# Minibinder variants against a NIPSNAP domain-containing protein from Pseudomonadota

Target sequence: MLLDVRTYTARPGTLKKHLALYEEYGFDIQRKHLGEPLAYLVAESGKLNCYTHIWVYQDAADRSERRNNLQADPAWAVYLEKSANAAYLVSQENQLMTPAKFAPLK

Starting binder: SRYPFDLSEEELGFAAMKFLRRRNAGEDVSGEAPSEDMSEEEAAANRYFQGMTTEELLRIMAKAQ

This is the structural model for those sequences.
Amino acid sequence: MLLDVRTYTARPGTLKKHLALYEEYGFDIQRKHLGEPLAYLVAESGKLNCYTHIWVYQDAADRSERRNNLQADPAWAVYLEKSANAAYLVSQENQLMTPAKFAPLK
Amino acid sequence: SRYPFDLSEEELGFAAMKFLRRRNAGEDVSGEAPSEDMSEEEAAANRYFQGMTTEELLRIMAKAQ
């Protein structure tokens, strides 16, 4: 199991707008190619105006293949251009992680 | 190398996003030089983007997403 833990930061006051845009134009397409996300989390305290979403793959080859299929879908390009024009996002980062042996997630 | 600047994949994707937004909004993207609002690396990336189609820019963004 390989997890891609992604955290995106939006300009203050725009996170809900970004999530609405993503829900309408991006989420179904991303789910079609990547499968169900493990979690989709909005910051409640600490570093605000950000959200974390977690995608689950068998390994690096599975991640590469599914992401290539997503990147080739014209509907994903429509979402990406809408997101670019809206300019809600100010930064993004990710970390590839594996579960610890003792973790319930395996 | 493929890129005349030192940006991570994430940074390059975000630079492409900002460039596409500016061009789509009708802003002048032809004068790409470092400024108070643009680093040397971002200016170099913007010069690299000058000849790219929307589809090419979206592919760069998609690799980061």

All structures and shifts in binding described here come from computation, and none has been checked by experiment.

## Lys63 to Arg

Binder Lys63, in helix 3, hydrogen-bonds through its backbone to target Arg67. What does arginine do in its place?

Computed binding stays about level, and the starting design remains the running best. The backbone bond persists, though binder Glu10 loses its salt bridge to target Arg6. The two basic side chains seem interchangeable here.

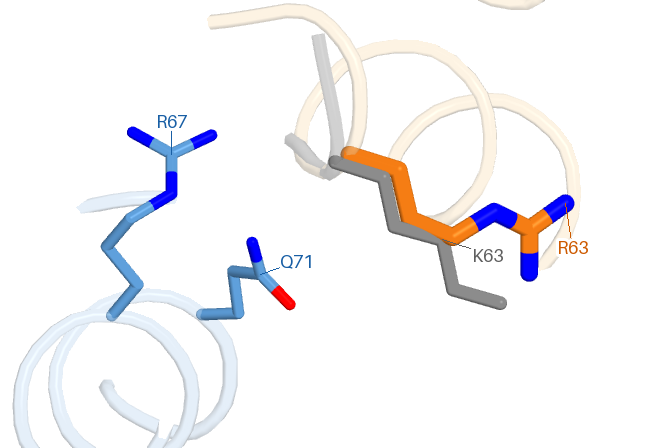
Lys63 to Arg beside target Arg67 and Gln71, with the old side chain gray, the new one orange and target residues blue. The close-ups each come from a single predicted structure, whose polar contacts are dashed; only those that persist from model to model count as bonds in the text.

## Arg21 to Leu

In helix 1, binder Arg21 rests against target Ala84, Asn85 and Ala87. How does nonpolar leucine compare?

The mutant is predicted to bind worse, so arginine stays. No reliable placement on the target emerges, leaving only a guess that this spot prefers a longer, more polar side chain.

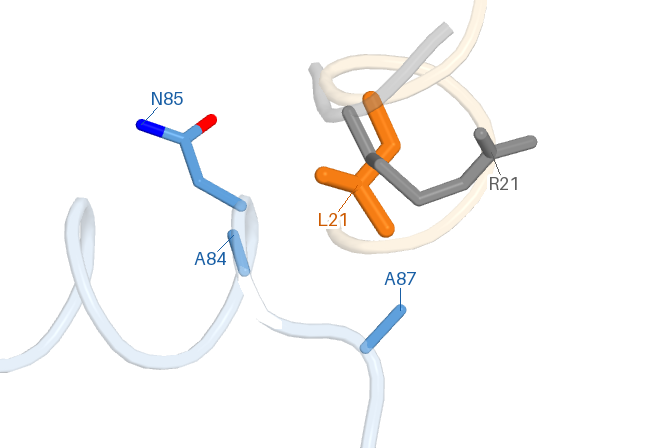
Arg21 to Leu, with target Ala84, Asn85 and Ala87.

## Glu10 to His

Binder Glu10, in helix 1, forms a salt bridge with target Arg6 and a hydrogen bond with target Gln92. What follows when it becomes histidine?

This mutant comes out ahead in the prediction and becomes the running best. His10 gives up the salt bridge but hydrogen-bonds to target Gln92 and Asn94 and lies against Gln92 and Glu93. Elsewhere, binder Met61 reaches target Ala84, while binder Gln65 leaves target Tyr8. A ring that can both pack and hydrogen-bond probably suits this polar strand.

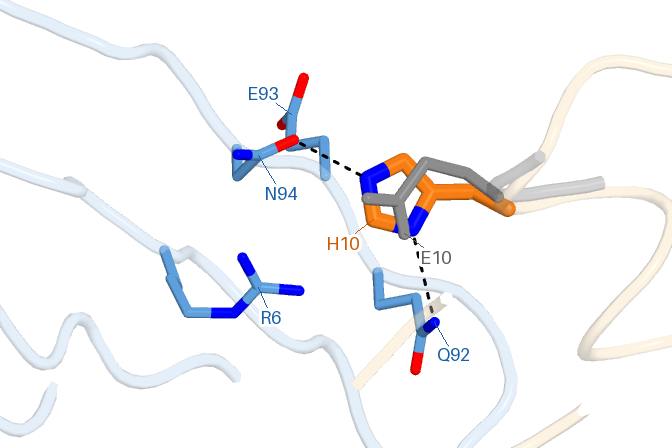
Glu10 to His, with target Arg6, Gln92, Glu93 and Asn94.

## Arg21 to His

With His10 in place, binder Arg21 touches target Ala84 and Asn85. What does histidine do at this position?

Computed binding goes down, and the substitution is dropped. His21 touches target Asn85 and Ala87, and binder Gln65 regains target Tyr8. However, binder His10 shifts from target Gln92 toward Asn94, and binder Asn24 loses its hydrogen bond to target Glu81. The shorter side chain may change how helix 1 sits.

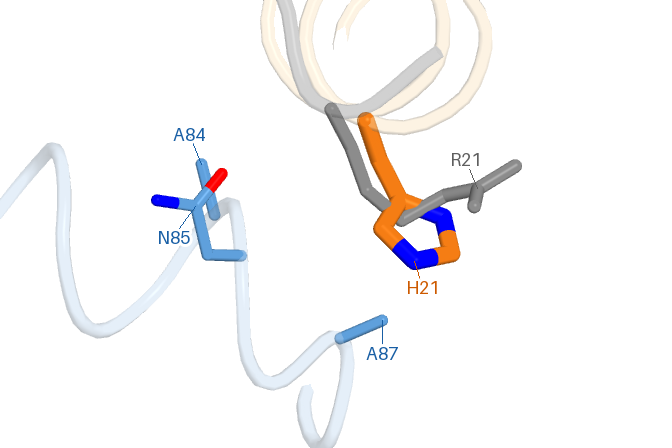
Arg21 to His, with target Ala84, Asn85 and Ala87.

## Leu58 to Phe

Binder Leu58, in helix 3, nestles against Ala77, Leu80 and Glu81 on a target helix. How does an aromatic ring fare there?

The mutant is a far poorer predicted binder, so leucine is retained. Its position on the target is uncertain. Plausibly, the rigid ring is too bulky for the space between the helices.

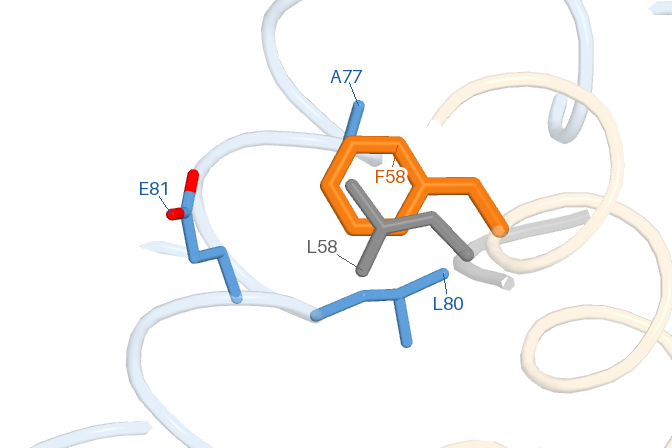
Leu58 to Phe, with target Ala77, Leu80 and Glu81.

## Pro4 to Leu, His10 to Asp, Met17 to Phe and Glu41 to Asp

Binder Pro4, in a loop, and Glu41, in helix 2, have no lasting contact with the target. In helix 1, His10 engages target Gln92, Glu93 and Asn94, and Met17 touches target Ala84. What do these substitutions do together?

They come out far behind in the prediction, and none is kept. The complex cannot be modelled with confidence. Losing the His10 ring or crowding position 17 could be responsible, but the effects cannot be separated.

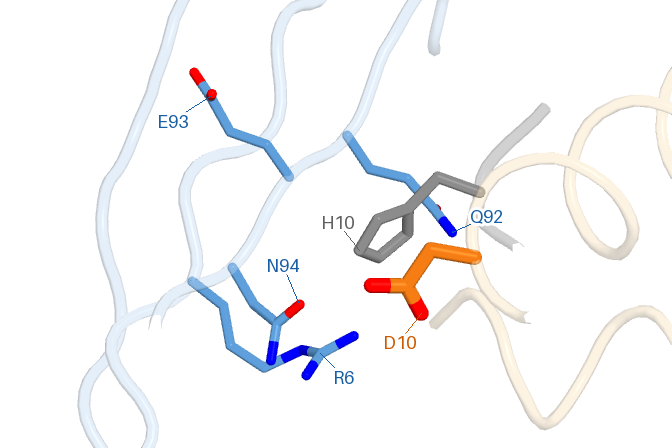
His10 to Asp, with the mutant laid onto the earlier design's pose beside target Arg6, Gln92, Glu93 and Asn94.

## Lys63 to Gln

Binder Lys63 still meets target Arg67 through its backbone. Does a switch to neutral glutamine matter?

The substitution is expected to hurt, and lysine stays. The backbone bond survives and binder Gln65 regains target Tyr8, so the contacts do not explain the loss. Since arginine is tolerated, positive charge may count here.

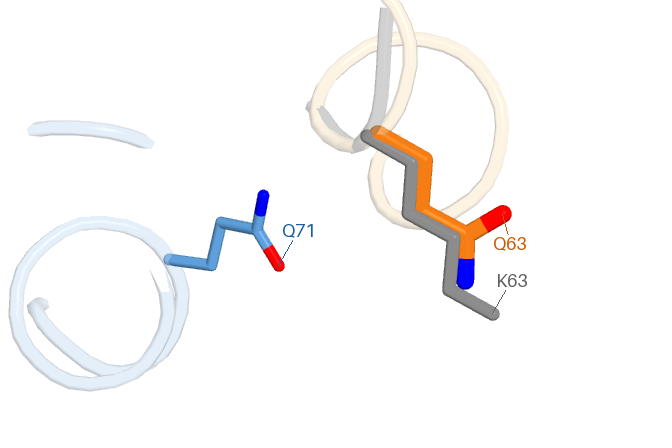
Lys63 to Gln, with target Gln71.

## Phe14 to Met

From helix 1, binder Phe14 lies across target Leu89, Val90, Ser91 and Gln92. What happens when methionine replaces the ring?

Computed binding goes up, and Met14 joins His10 in the running best. It covers the same target residues. Binder His10 adds a hydrogen bond to the backbone of target Asn94 and binder Met17 reaches target Leu89, while binder Ala64 loses its backbone bond to target Gln92. A flexible nonpolar chain may let the helix settle more comfortably on the strand.

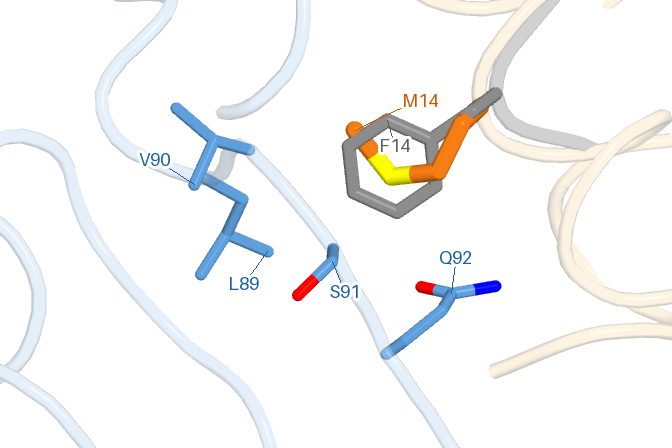
Phe14 to Met, with target Leu89, Val90, Ser91 and Gln92.

## Arg21 to Lys, Thr54 to Arg, Met61 to Val and Gln65 to Phe

Binder Arg21 contacts target Ala84, Asn85 and Ala87. In helix 3, Thr54 grazes target Glu81, and Met61 touches target Leu80 and Ala84. The binder's terminal Gln65 leans on target Leu80 and bonds through its backbone to target Arg67. How does the combined mutant compare?

It is a better predicted binder, and all four substitutions enter the running best. Lys21 keeps target Asn85 and Ala87, Val61 keeps target Leu80, and Arg54 forms a salt bridge with target Glu81, which binder Leu20 now touches too. Phe65 sits among target Tyr8, Leu80, Leu89 and Gln92, its backbone bonding to Arg6 and Tyr8.

Binder His10 trades its bond to the backbone of target Asn94 for one from its own backbone to Gln92. Binder Met14 and Met17 leave target Gln92 and Leu89, respectively. The charge pair and aromatic packing are plausible contributors, but this mutant isolates neither.

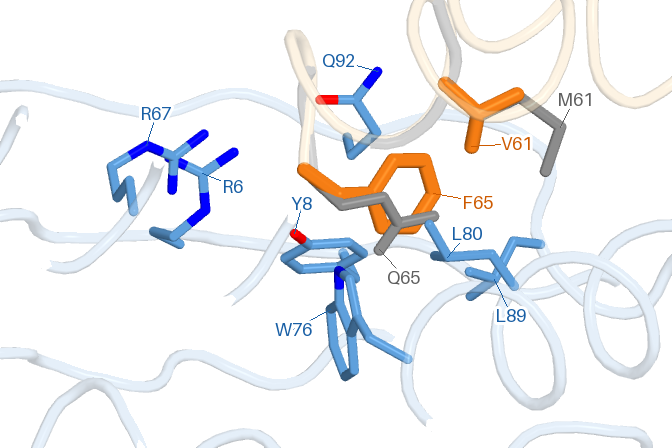
Gln65 to Phe and Met61 to Val, with target Arg6, Tyr8, Arg67, Trp76, Leu80, Leu89 and Gln92.

## Gly13 to Ala

Binder Gly13, in helix 1, has no consistent target partner. Does adding a methyl group make a difference?

The prediction hardly moves, so the running best keeps glycine. Ala13 just brushes target Gln92, and binder Phe65 loses its backbone bond to target Tyr8. The methyl seems too peripheral to contribute much.

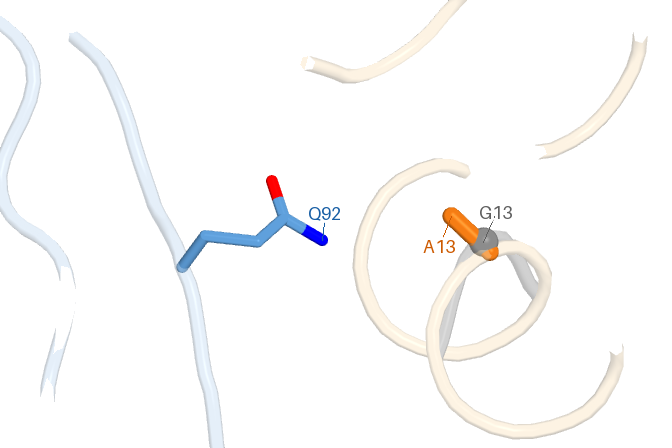
Gly13 to Ala, with target Gln92.

## Met14 to His

Binder Met14 now rests on target Val90 and Ser91. What does a polar ring do here?

The mutant comes out behind in the prediction and is set aside. His14 touches target Val90 and hydrogen-bonds to Gln92, while binder Phe65 picks up target Tyr79. Binder His10, though, loses its hydrogen bonds to target Gln92 and its packing against Asn94. The new ring may displace its neighbor from their shared partner.

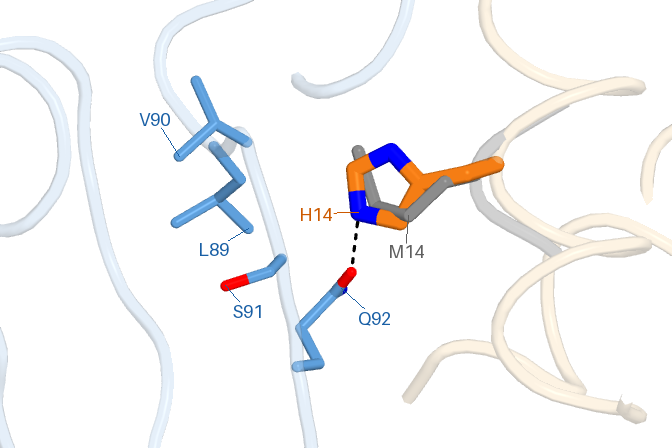
Met14 to His, with target Leu89, Val90, Ser91 and Gln92.

## Val61 to Leu

Binder Val61 sits against target Leu80. What is the effect of leucine, one carbon larger?

Predicted binding weakens, so valine remains. Leu61 still touches target Leu80, but binder Leu58 loses target Ala77 and binder Phe65 loses its backbone bond to target Arg6. The extra reach may nudge helix 3 out of position.

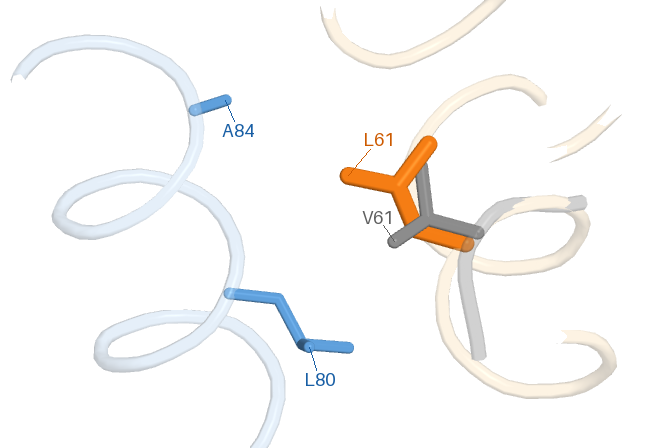
Val61 to Leu, with target Leu80 and Ala84.

## Arg54 to Tyr, Lys63 to Gln, Ala64 to Leu and Phe65 to Ala

Binder Arg54 pairs with target Glu81, and the backbones of binder Lys63 and Ala64 bond to target Arg67 and Arg6, respectively. The Phe65 ring lies among target Tyr8, Leu80, Leu89 and Gln92. What comes of changing all four?

Computed binding falls steeply, and the running best stands. No dependable bound arrangement is found. Removing the salt bridge and the terminal ring probably adds to the cost seen with Gln63 alone, though each share is unknown.

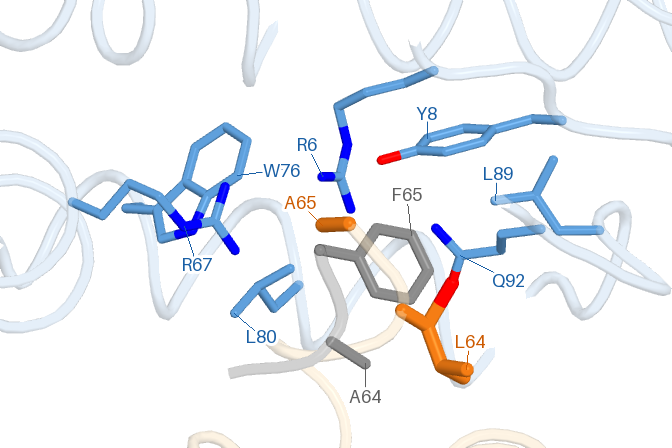
Phe65 to Ala and Ala64 to Leu, with target Arg6, Tyr8, Arg67, Trp76, Leu80, Leu89 and Gln92.

## Met14 to Trp

Binder Met14 contacts Val90 and Ser91 on the target strand. How does the broad ring system of tryptophan fare?

This mutant is predicted to bind far worse, and methionine stays. Trp14 adds target Leu89 to those contacts, but binder His10 loses its hydrogen bonds to target Gln92 and its contact with Glu93. As with histidine, a ring at position 14 appears to gain local contact at His10's expense.

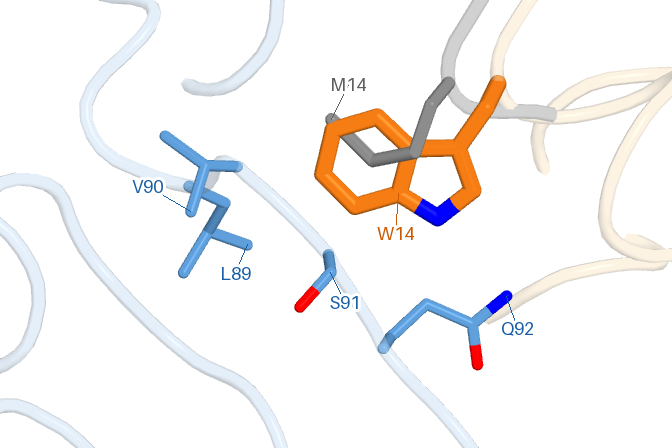
Met14 to Trp, with target Leu89, Val90, Ser91 and Gln92.

## Met14 to Gln, Leu20 to Gln, Ala64 to Ile and Phe65 to Glu

In helix 1, binder Met14 touches target Val90 and Ser91, and binder Leu20 touches target Glu81. The backbones of binder Ala64 and Phe65 bond to target Arg6, and the Phe65 ring meets target Tyr8, Leu80, Leu89 and Gln92. How does this more polar set compare?

It lands far behind in the prediction and is not carried forward. With no trustworthy model of the complex, the cause is uncertain. Placing charged glutamate beside the target's leucines is one suspect among several.

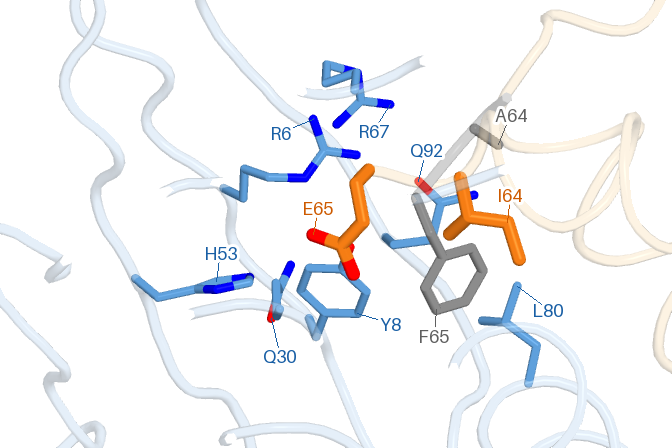
Phe65 to Glu and Ala64 to Ile, with the mutant laid onto the earlier design's pose beside target Arg6, Tyr8, Gln30, His53, Arg67, Leu80 and Gln92.

## His10 to Thr, Met14 to Ile, Met17 to Leu and Val61 to Trp

Binder His10 and Met14 together cover the target strand from Val90 to Asn94. Binder Met17 touches target Ser83 and Ala84, and binder Val61 touches target Leu80. What do three branched side chains and a tryptophan do?

Together they are expected to hurt greatly, leaving the running best unchanged. The mutant cannot be placed reliably. Since even leucine is disfavored at position 61, tryptophan may crowd it, but the helix 1 substitutions could matter as much.

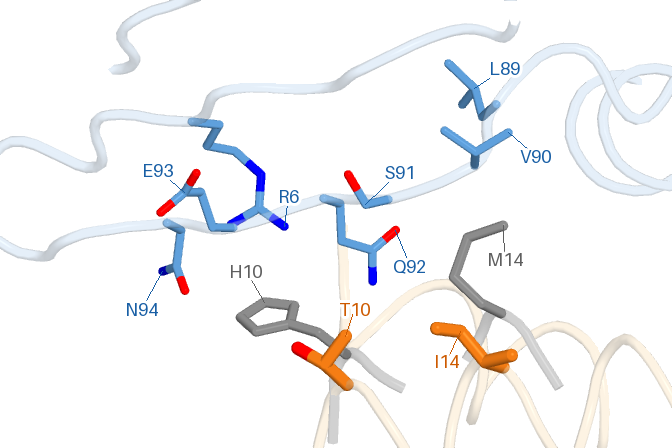
His10 to Thr and Met14 to Ile, with target Arg6 and Leu89 through Asn94.

## Arg54 to Gln

Binder Arg54 lies against target Glu81 and forms a salt bridge with it. What happens with uncharged glutamine?

The mutant is a poorer predicted binder, so arginine is kept. Gln54 still touches target Glu81 and hydrogen-bonds to it, but binder Leu20 loses its contact with that residue and binder Asn24 its hydrogen bond. The charge pair may help hold the target glutamate where helix 1 can reach it.

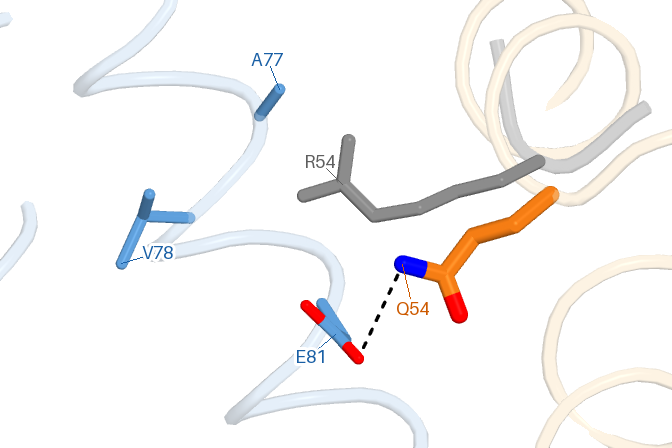
Arg54 to Gln, with target Ala77, Val78 and Glu81.

## The overall best and what this target wants

The best design of the series carries Glu10 to His, Phe14 to Met, Arg21 to Lys, Thr54 to Arg, Met61 to Val and Gln65 to Phe. It is predicted to bind far better than the start, through a confidently modelled interface.

Its sequence: SRYPFDLSEHELGMAAMKFLKRRNAGEDVSGEAPSEDMSEEEAAANRYFQGMTREELLRIVAKAF

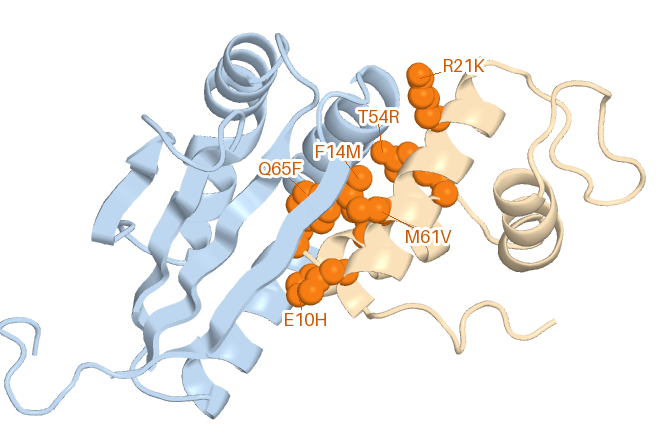
The whole final complex, with the target pale blue, the binder pale orange and side chains that differ from the start as orange spheres.

Along the target strand from Val90 to Asn94, the predictions favor histidine at binder position 10, for packing and hydrogen bonding, and flexible methionine at 14. Every ring tried at 14 is predicted to do worse than methionine.

Against the target helix from Ala77 to Asn85, they favor modest nonpolar side chains, leucine at binder position 58 and valine at 61, over bulkier ones. Target Glu81 appears best served by a positive partner at binder position 54, supported by binder Leu20 and Asn24. Binder Met17 covers target Ser83 and Ala84, and at binder position 21 a long basic side chain is preferred to leucine or histidine.

At the binder's C-terminal end, the backbone of residues 62 to 65 bonds to target Gln71, Arg67, Arg6 and Tyr8. The predictions favor lysine or arginine over glutamine at 63. They are also consistent with an aromatic ring at 65, against target Tyr8, Leu80 and Leu89, and with avoiding small or acidic residues there, although that position only ever changes alongside others.